Client: The target is a DUF1273 domain-containing protein from Eubacteriales: MLCFFIGHRNATTQLMPRLESAIKKHICDYNVTDFVVGQYGAFDRMAARAVINAKKIYPGISLSILLPYHPAERKVYAPEGYDSTFYPPGMENVPHRFAISRANKYMIMHCDYLMAYAWQPGSNSKHLVEFARRHNIITTQLAKEQELLNAKA

The starting design is a 71-residue minibinder: NNFSEEEFREFVKEAFEKAGVPDASDEEVDEVLDDVYAFKEYEGDPDEEEIREFIKEATVYYLKEIAKKNN

How does it sit on the target?

Consultant: Every structure and outcome here is computed, not measured in a lab. The binder's second helix supplies most of the interface. Its Glu31 and Asp34 form salt bridges with target Lys105 and Arg134, while its Asp35 pairs with target Arg102. Further along, binder Tyr37 rests against target Gly122 and His127, and binder Glu41 and Tyr42 meet the area around target Arg9 and Asn124.

On the binder's third helix, Phe54, Glu57, Ala58 and Tyr61 surround target Phe98. Binder Glu57 also pairs with target Arg97, and binder Glu65 with target Arg102. From the first helix, binder Glu5 reaches target His127.

Client: Where does the binder variant Asp35Glu/Tyr37Arg/Glu65Asp land relative to the starting design?

Consultant: Far below it in the predictions, with no reliable bound arrangement. The acids that pair with target Arg102 keep their charge but change length, which may misalign them. Arg37 also replaces a binder ring with a positive charge, possibly unwelcome on this basic surface.

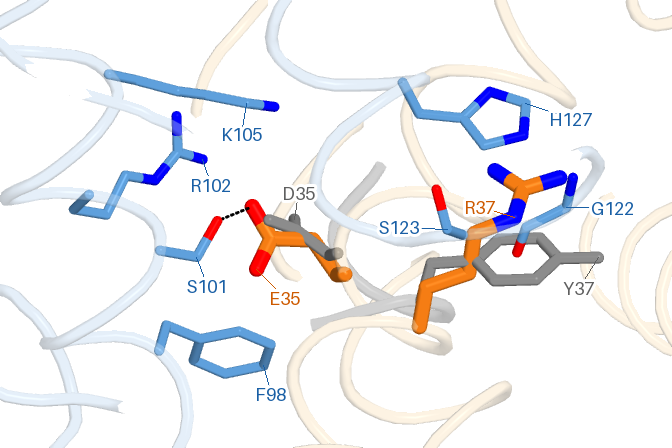
Tyr37Arg and Asp35Glu near target Phe98, Arg102 and His127, with old side chains gray, new ones orange and target residues blue. Throughout, dashed lines are the polar contacts of just the one model drawn; the description keeps to bonds found in a majority of the models.

Client: Might Glu5Lys/Tyr42Phe/Glu65Tyr be expected to bind more poorly?

Consultant: Yes, much poorer binding is expected, and the binder's placement becomes uncertain. Binder Glu5 and Tyr42 originally hydrogen-bond to target His127 and Asn124 respectively, and binder Glu65 pairs with target Arg102. Removing acids while adding lysine plausibly spoils the charge match, though the missing hydroxyl at binder position 42 cannot be judged separately.

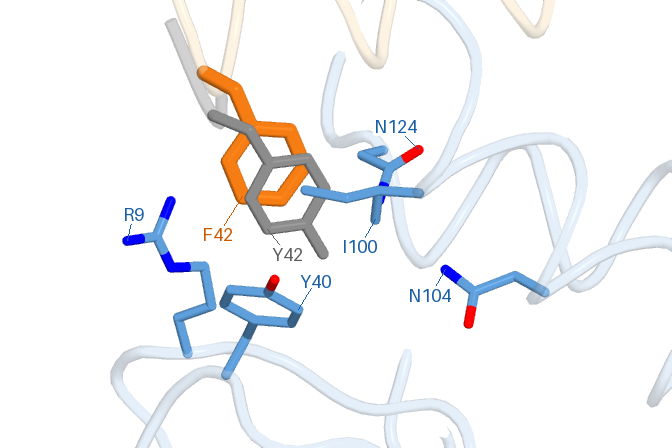
Tyr42Phe beside target Arg9, Tyr40, Ile100 and Asn124.

Client: Does Glu28Asp/Ala38Asn/Glu48Asp strengthen binding?

Consultant: Yes, predicted binding strengthens, and this becomes the running best. On the binder's second helix, Ala38 only grazes target Ser101 and Asn124. The larger, polar asparagine settles against that serine, and its backbone hydrogen-bonds to target Asn124. Binder positions 28 and 48 make no lasting contact before or after, so Asn38 is the visible candidate, without proof that it is responsible.

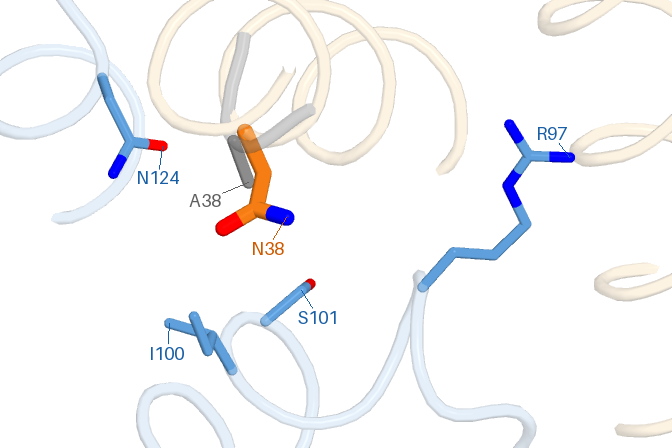
Ala38Asn beside target Ile100, Ser101 and Asn124.

Client: How is the thermodynamic favourability of binding affected by Asp34Thr/Tyr37Phe/Tyr61Phe?

Consultant: It is predicted to fall sharply. Binder Thr34 touches target Lys105 and Leu128 but gives up the aspartate's salt bridges and its hydrogen bond to target His127. The phenylalanines retain the tyrosines' packing, while binder Leu33 loses touch with target His127. The lost polar contacts may matter, but so may the missing tyrosine hydroxyls.

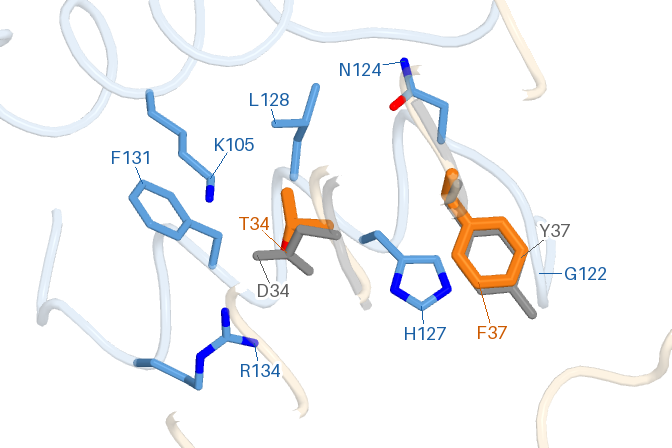
Asp34Thr and Tyr37Phe near target Lys105, Gly122, His127 and Arg134.

Client: Where does Tyr37Leu/Glu41Tyr/Glu57Tyr land relative to the running best?

Consultant: Far below it, as modelled, and without a dependable pose. Binder Glu41 and Glu57 form salt bridges with target Arg9 and Arg97 respectively, which neutral tyrosines cannot reproduce. Leucine may also fit against target Gly122 and His127 less well than a flat ring.

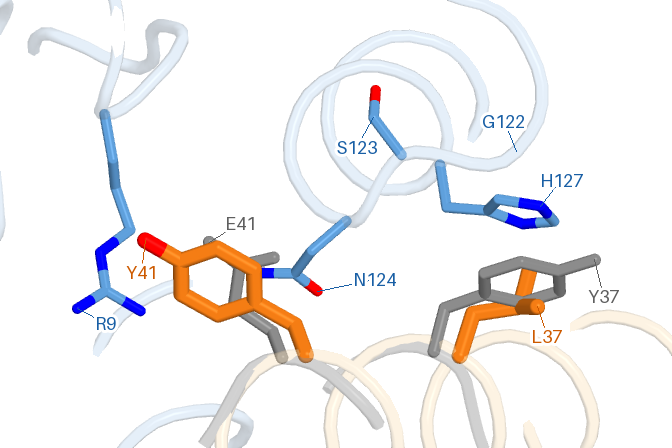
Glu41Tyr and Tyr37Leu, overlaid on the earlier design's pose, near target Arg9, Asn124 and His127.

Client: Might Glu27Arg/Glu31Met/Asp35Tyr bind more poorly?

Consultant: Yes, far poorer binding is expected. Binder Met31 still lies against target Phe131 but cannot form salt bridges with target Lys105 and Arg134. Binder Tyr35 offers only packing where aspartate bonds to target Ser101 and Arg102. Binder Arg27 gains a hydrogen bond to target His135, apparently too little to offset the lost charge pairing.

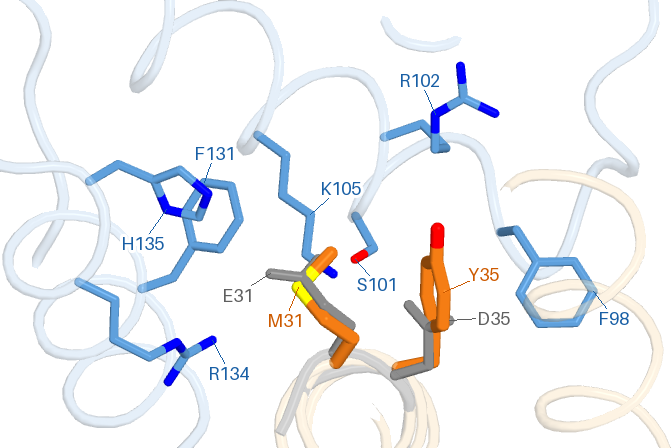
Asp35Tyr and Glu31Met near target Phe98, Arg102, Lys105 and Phe131.

Client: Does Glu5Gln/Ala58Arg strengthen binding?

Consultant: No, predicted binding gets much weaker, and no trustworthy pose emerges. Binder Ala58 sits against target Phe98, where a long, positive arginine could crowd the ring and repel nearby target arginines. That is an inference, since Glu5Gln also alters the binder's hydrogen-bond partner for target His127.

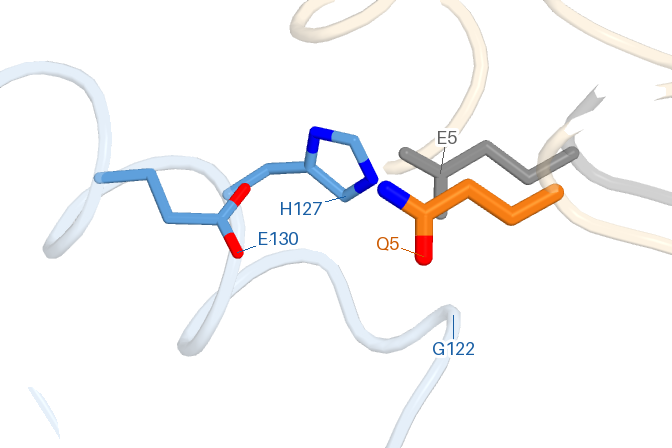
Glu5Gln near target Gly122, His127 and Glu130.

Client: What does Asp30Ser/Asn38Ala/Tyr42Phe do to the favourability of binding?

Consultant: It is essentially unaffected in the prediction, so the running best stays. Binder Phe42 keeps the ring's contacts with target Arg9, Tyr40 and Ile100, and binder Ser30 still touches target Arg134. Binder Ala38 surrenders the asparagine's contacts. Elsewhere, binder Glu31 and Glu41 gain hydrogen bonds while Glu41 loses its salt bridge, so gains and losses may cancel.

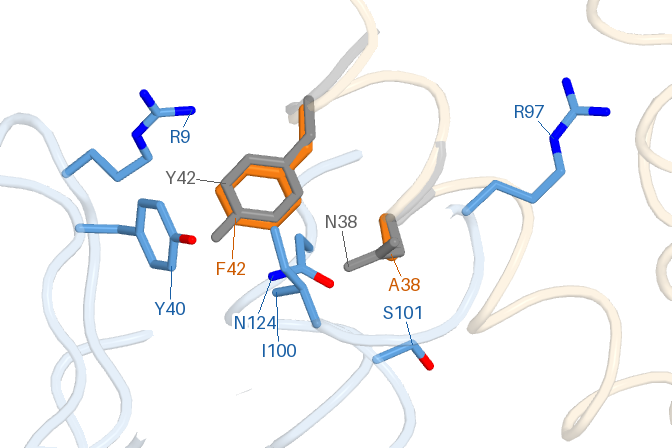
Tyr42Phe and Asn38Ala near target Arg9, Tyr40, Ser101 and Asn124.

Client: Where does Asp30Ala/Asn38Ala/Tyr42Phe land?

Consultant: On par in the predictions, and it is not kept. Binder Ala38 again makes scant contact, and Phe42 preserves the ring packing. Alanine at binder position 30 touches target Arg134 as aspartate and serine do, suggesting that this contact needs no charge.

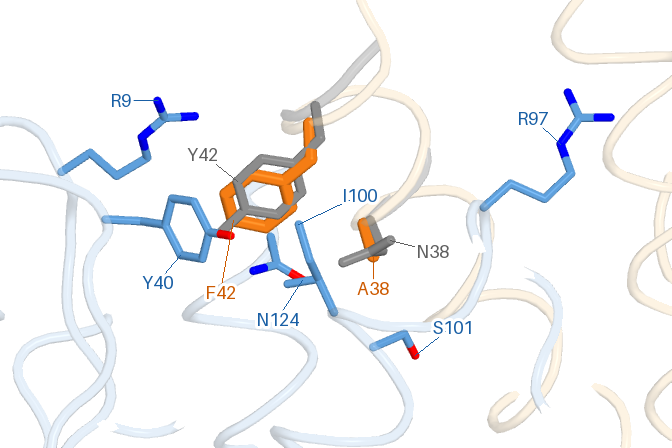
Tyr42Phe and Asn38Ala beside target Tyr40, Ile100 and Ser101.

Client: Might Glu5Asp/Asp35Glu/Tyr42Lys be expected to bind more poorly?

Consultant: Yes, much poorer binding is expected, with the pose unresolved. Binder Asp5 may fall short of target His127, and binder Glu35 may be too long for the site at target Ser101 and Arg102. Lysine also replaces the binder's ring with a positive charge near target Arg9. Any of these could contribute.

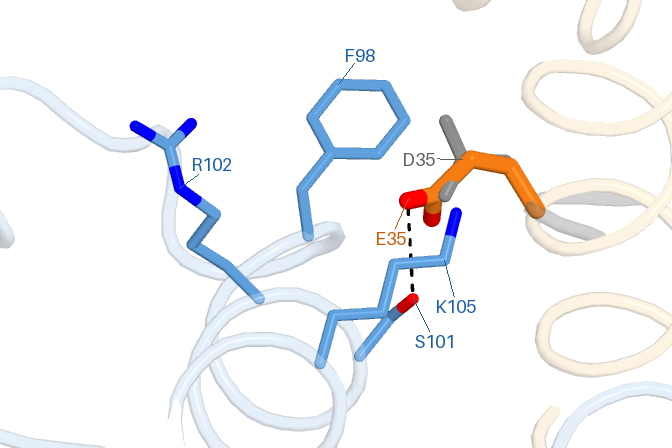
Asp35Glu among target Phe98, Ser101, Arg102 and Lys105.

Client: Does Glu27Tyr/Asp34Glu/Glu65Asp strengthen binding?

Consultant: No, computed binding is far weaker, and the binder cannot be placed reliably. Binder Glu27 only skims target His135, whereas binder Asp34 and Glu65 hold salt bridges. Lengthening one acid and shortening the other may disturb those pairings, although the new tyrosine cannot be cleared of blame.

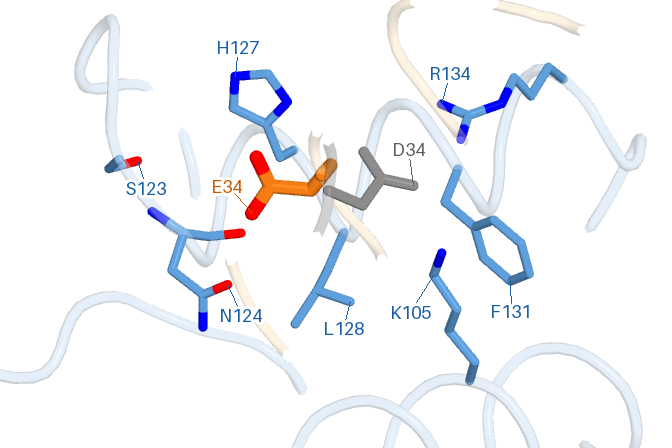
Asp34Glu, overlaid on the earlier design's pose, near target Lys105, His127 and Arg134.

Client: How does Asn1Ser/Asp30Ser affect the thermodynamic favourability of binding?

Consultant: It is predicted to go up, making this the running best. Binder position 1 has no persistent target contact either way, and Ser30 touches target Arg134 as before. Nearby, binder Glu31 gains a hydrogen bond to target His135 and, through its backbone, to target Lys105, while binder Glu5 settles against target His127. Serine may help the helix seat itself, but the same Glu31 bonds appear in the earlier Ser30 variant without a net gain, so the explanation is incomplete.

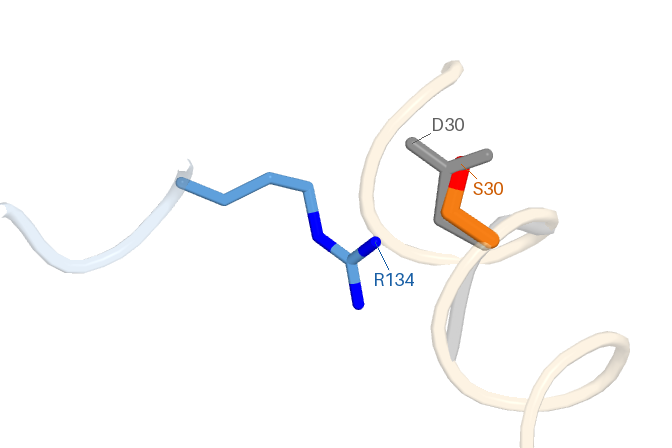
Asp30Ser beside target Arg134.

Client: Where does Asn38Ala/Tyr42Phe land relative to this running best?

Consultant: About level, as modelled, so it is not carried forward. Binder Ala38 largely withdraws from target Ser101 and Asn124, while binder Phe42 maintains the packing. Binder Glu41 gains a hydrogen bond to the backbone of target Asn124, perhaps compensating. The asparagine and the hydroxyl seem dispensable, at least when removed together.

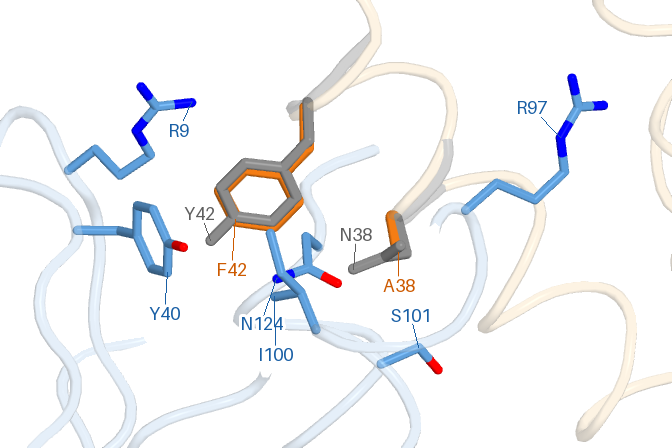
Tyr42Phe and Asn38Ala near target Arg9, Ile100, Ser101 and Asn124.

Client: Might Ser25Thr/Glu27Phe/Glu43Gly bind more poorly?

Consultant: No; it is expected to bind better, and becomes the running best. Early in the binder's second helix, Phe27 lies against target Arg134 and His135, where glutamate makes little contact. An aromatic ring suits the flat faces of those side chains. The binder's loop residues Thr25 and Gly43 make no stable contact, though they could contribute indirectly. Meanwhile, target Lys105 trades its salt bridge with binder Glu31 for one with binder Asp35.

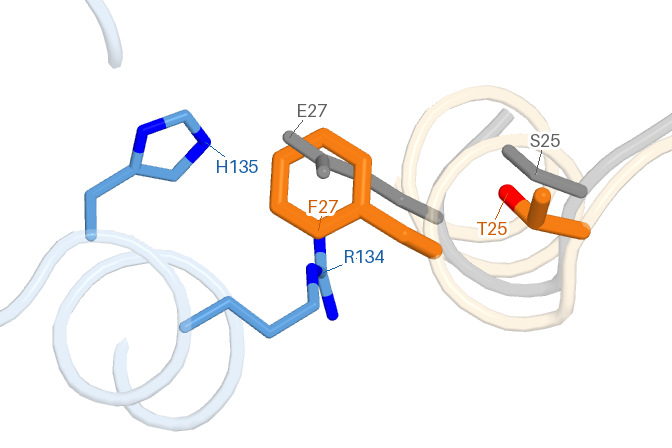
Glu27Phe and Ser25Thr with target Arg134 and His135.

Client: Does Phe27Arg/Glu41Leu/Tyr42Lys strengthen binding?

Consultant: No, predicted binding weakens greatly. Binder Arg27 exchanges the ring's packing for a hydrogen bond to target His135. Binder Leu41 keeps touching target Asn124 but loses target Arg9, and binder Lys42 keeps target Ile100 but loses target Tyr40. Less packing and more positive charge probably both count against it.

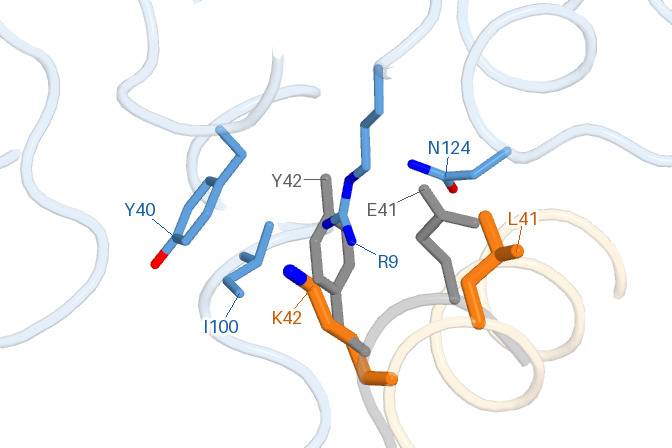
Tyr42Lys and Glu41Leu near target Arg9, Tyr40, Ile100 and Asn124.

Client: How is the favourability of binding affected by Asp35Asn/Phe54Ser/Glu57His?

Consultant: It drops steeply in the prediction, leaving no credible pose. Binder Asn35 lacks the charge that pairs with target Arg102 and Lys105, and binder His57 cannot replace the acid facing target Arg97. Serine is also probably too small to cover target Arg97 and Phe98 as binder Phe54 does.

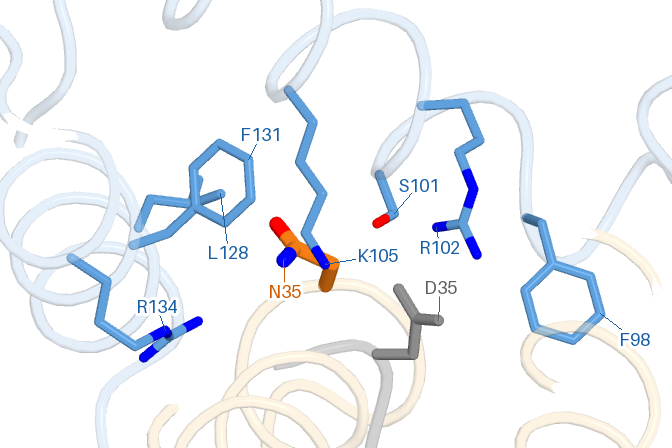
Asp35Asn, overlaid on the earlier design's pose, near target Phe98, Ser101, Arg102 and Lys105.

Client: Where does Glu31Leu/Phe54Tyr land?

Consultant: Far below the running best, by prediction. Binder Leu31 retains contact with target Phe131 but loses the polar links to target Lys105, Arg134 and His135. Binder Phe27 and Ser30 also part from target Arg134. Binder Tyr54 keeps its packing and adds a hydrogen bond to the backbone of target Arg97, so Glu31Leu is the likelier cause, though it is not isolated.

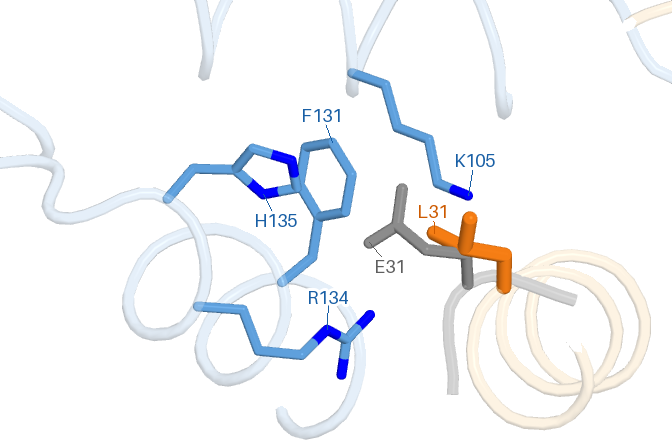
Glu31Leu among target Lys105, Phe131, Arg134 and His135.

Client: Might Asp34Val/Tyr37Thr/Glu57Thr be expected to bind more poorly?

Consultant: No; predicted binding is similar, and the running best stays. Binder Val34 forfeits the salt bridges but nestles among target Lys105, His127, Leu128 and Phe131, its backbone hydrogen-bonding to target Asn124. Binder Thr37 leaves target Gly122, keeps target His127 and also bonds to that asparagine. Binder Thr57 retains target Phe98 but loses target Arg97. New packing and hydrogen bonds apparently balance the lost charge pairs.

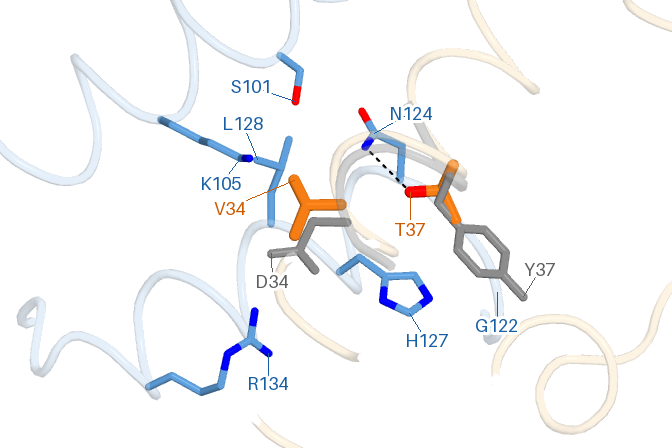
Asp34Val and Tyr37Thr near target Lys105, Asn124, His127 and Leu128.

Client: Which design is best overall?

Consultant: The one carrying Glu28Asp/Ala38Asn/Glu48Asp, Asn1Ser/Asp30Ser and Ser25Thr/Glu27Phe/Glu43Gly. It is predicted to bind far better than the start, with a confidently modelled interface.

Its sequence is: SNFSEEEFREFVKEAFEKAGVPDATDFDVSEVLDDVYNFKEYGGDPDDEEIREFIKEATVYYLKEIAKKNN

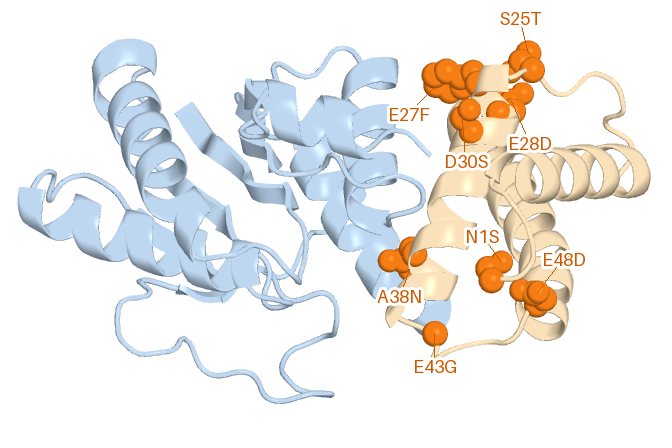
The whole final complex, with the target pale blue, the binder pale orange and side chains that differ from the start as orange spheres.

Client: What does this target want from a binder?

Consultant: The predictions favour well-placed acids facing its basic surface, supported by aromatic packing. On the binder's second helix, that means Glu31 for target Arg134, Asp35 for target Arg102 and Lys105, and Glu41 for target Arg9. They favour a ring at binder position 27 against target Arg134 and His135, and tyrosine or phenylalanine at binder position 42 against target Tyr40 and Ile100. On the third helix, binder Phe54, a small Ala58 and Tyr61 enclose target Phe98, with binder Glu65 reaching target Arg102.

There is some freedom. Binder position 30 accepts a small neutral residue, and position 38 accepts alanine alongside Phe42. The binder's Asp34, Tyr37 and Glu57 can give way together to valine and threonines, which bring compensating contacts.

The predictions discourage adding lysine or arginine at the interface, removing acids without replacing their contacts, and treating aspartate and glutamate as interchangeable in salt bridges. Every variant altering binder Glu5, Glu31, Asp35 or Glu65 fares far worse. Those substitutions always come with others, so no single one is proven responsible, but the predictions favour keeping these acids in place.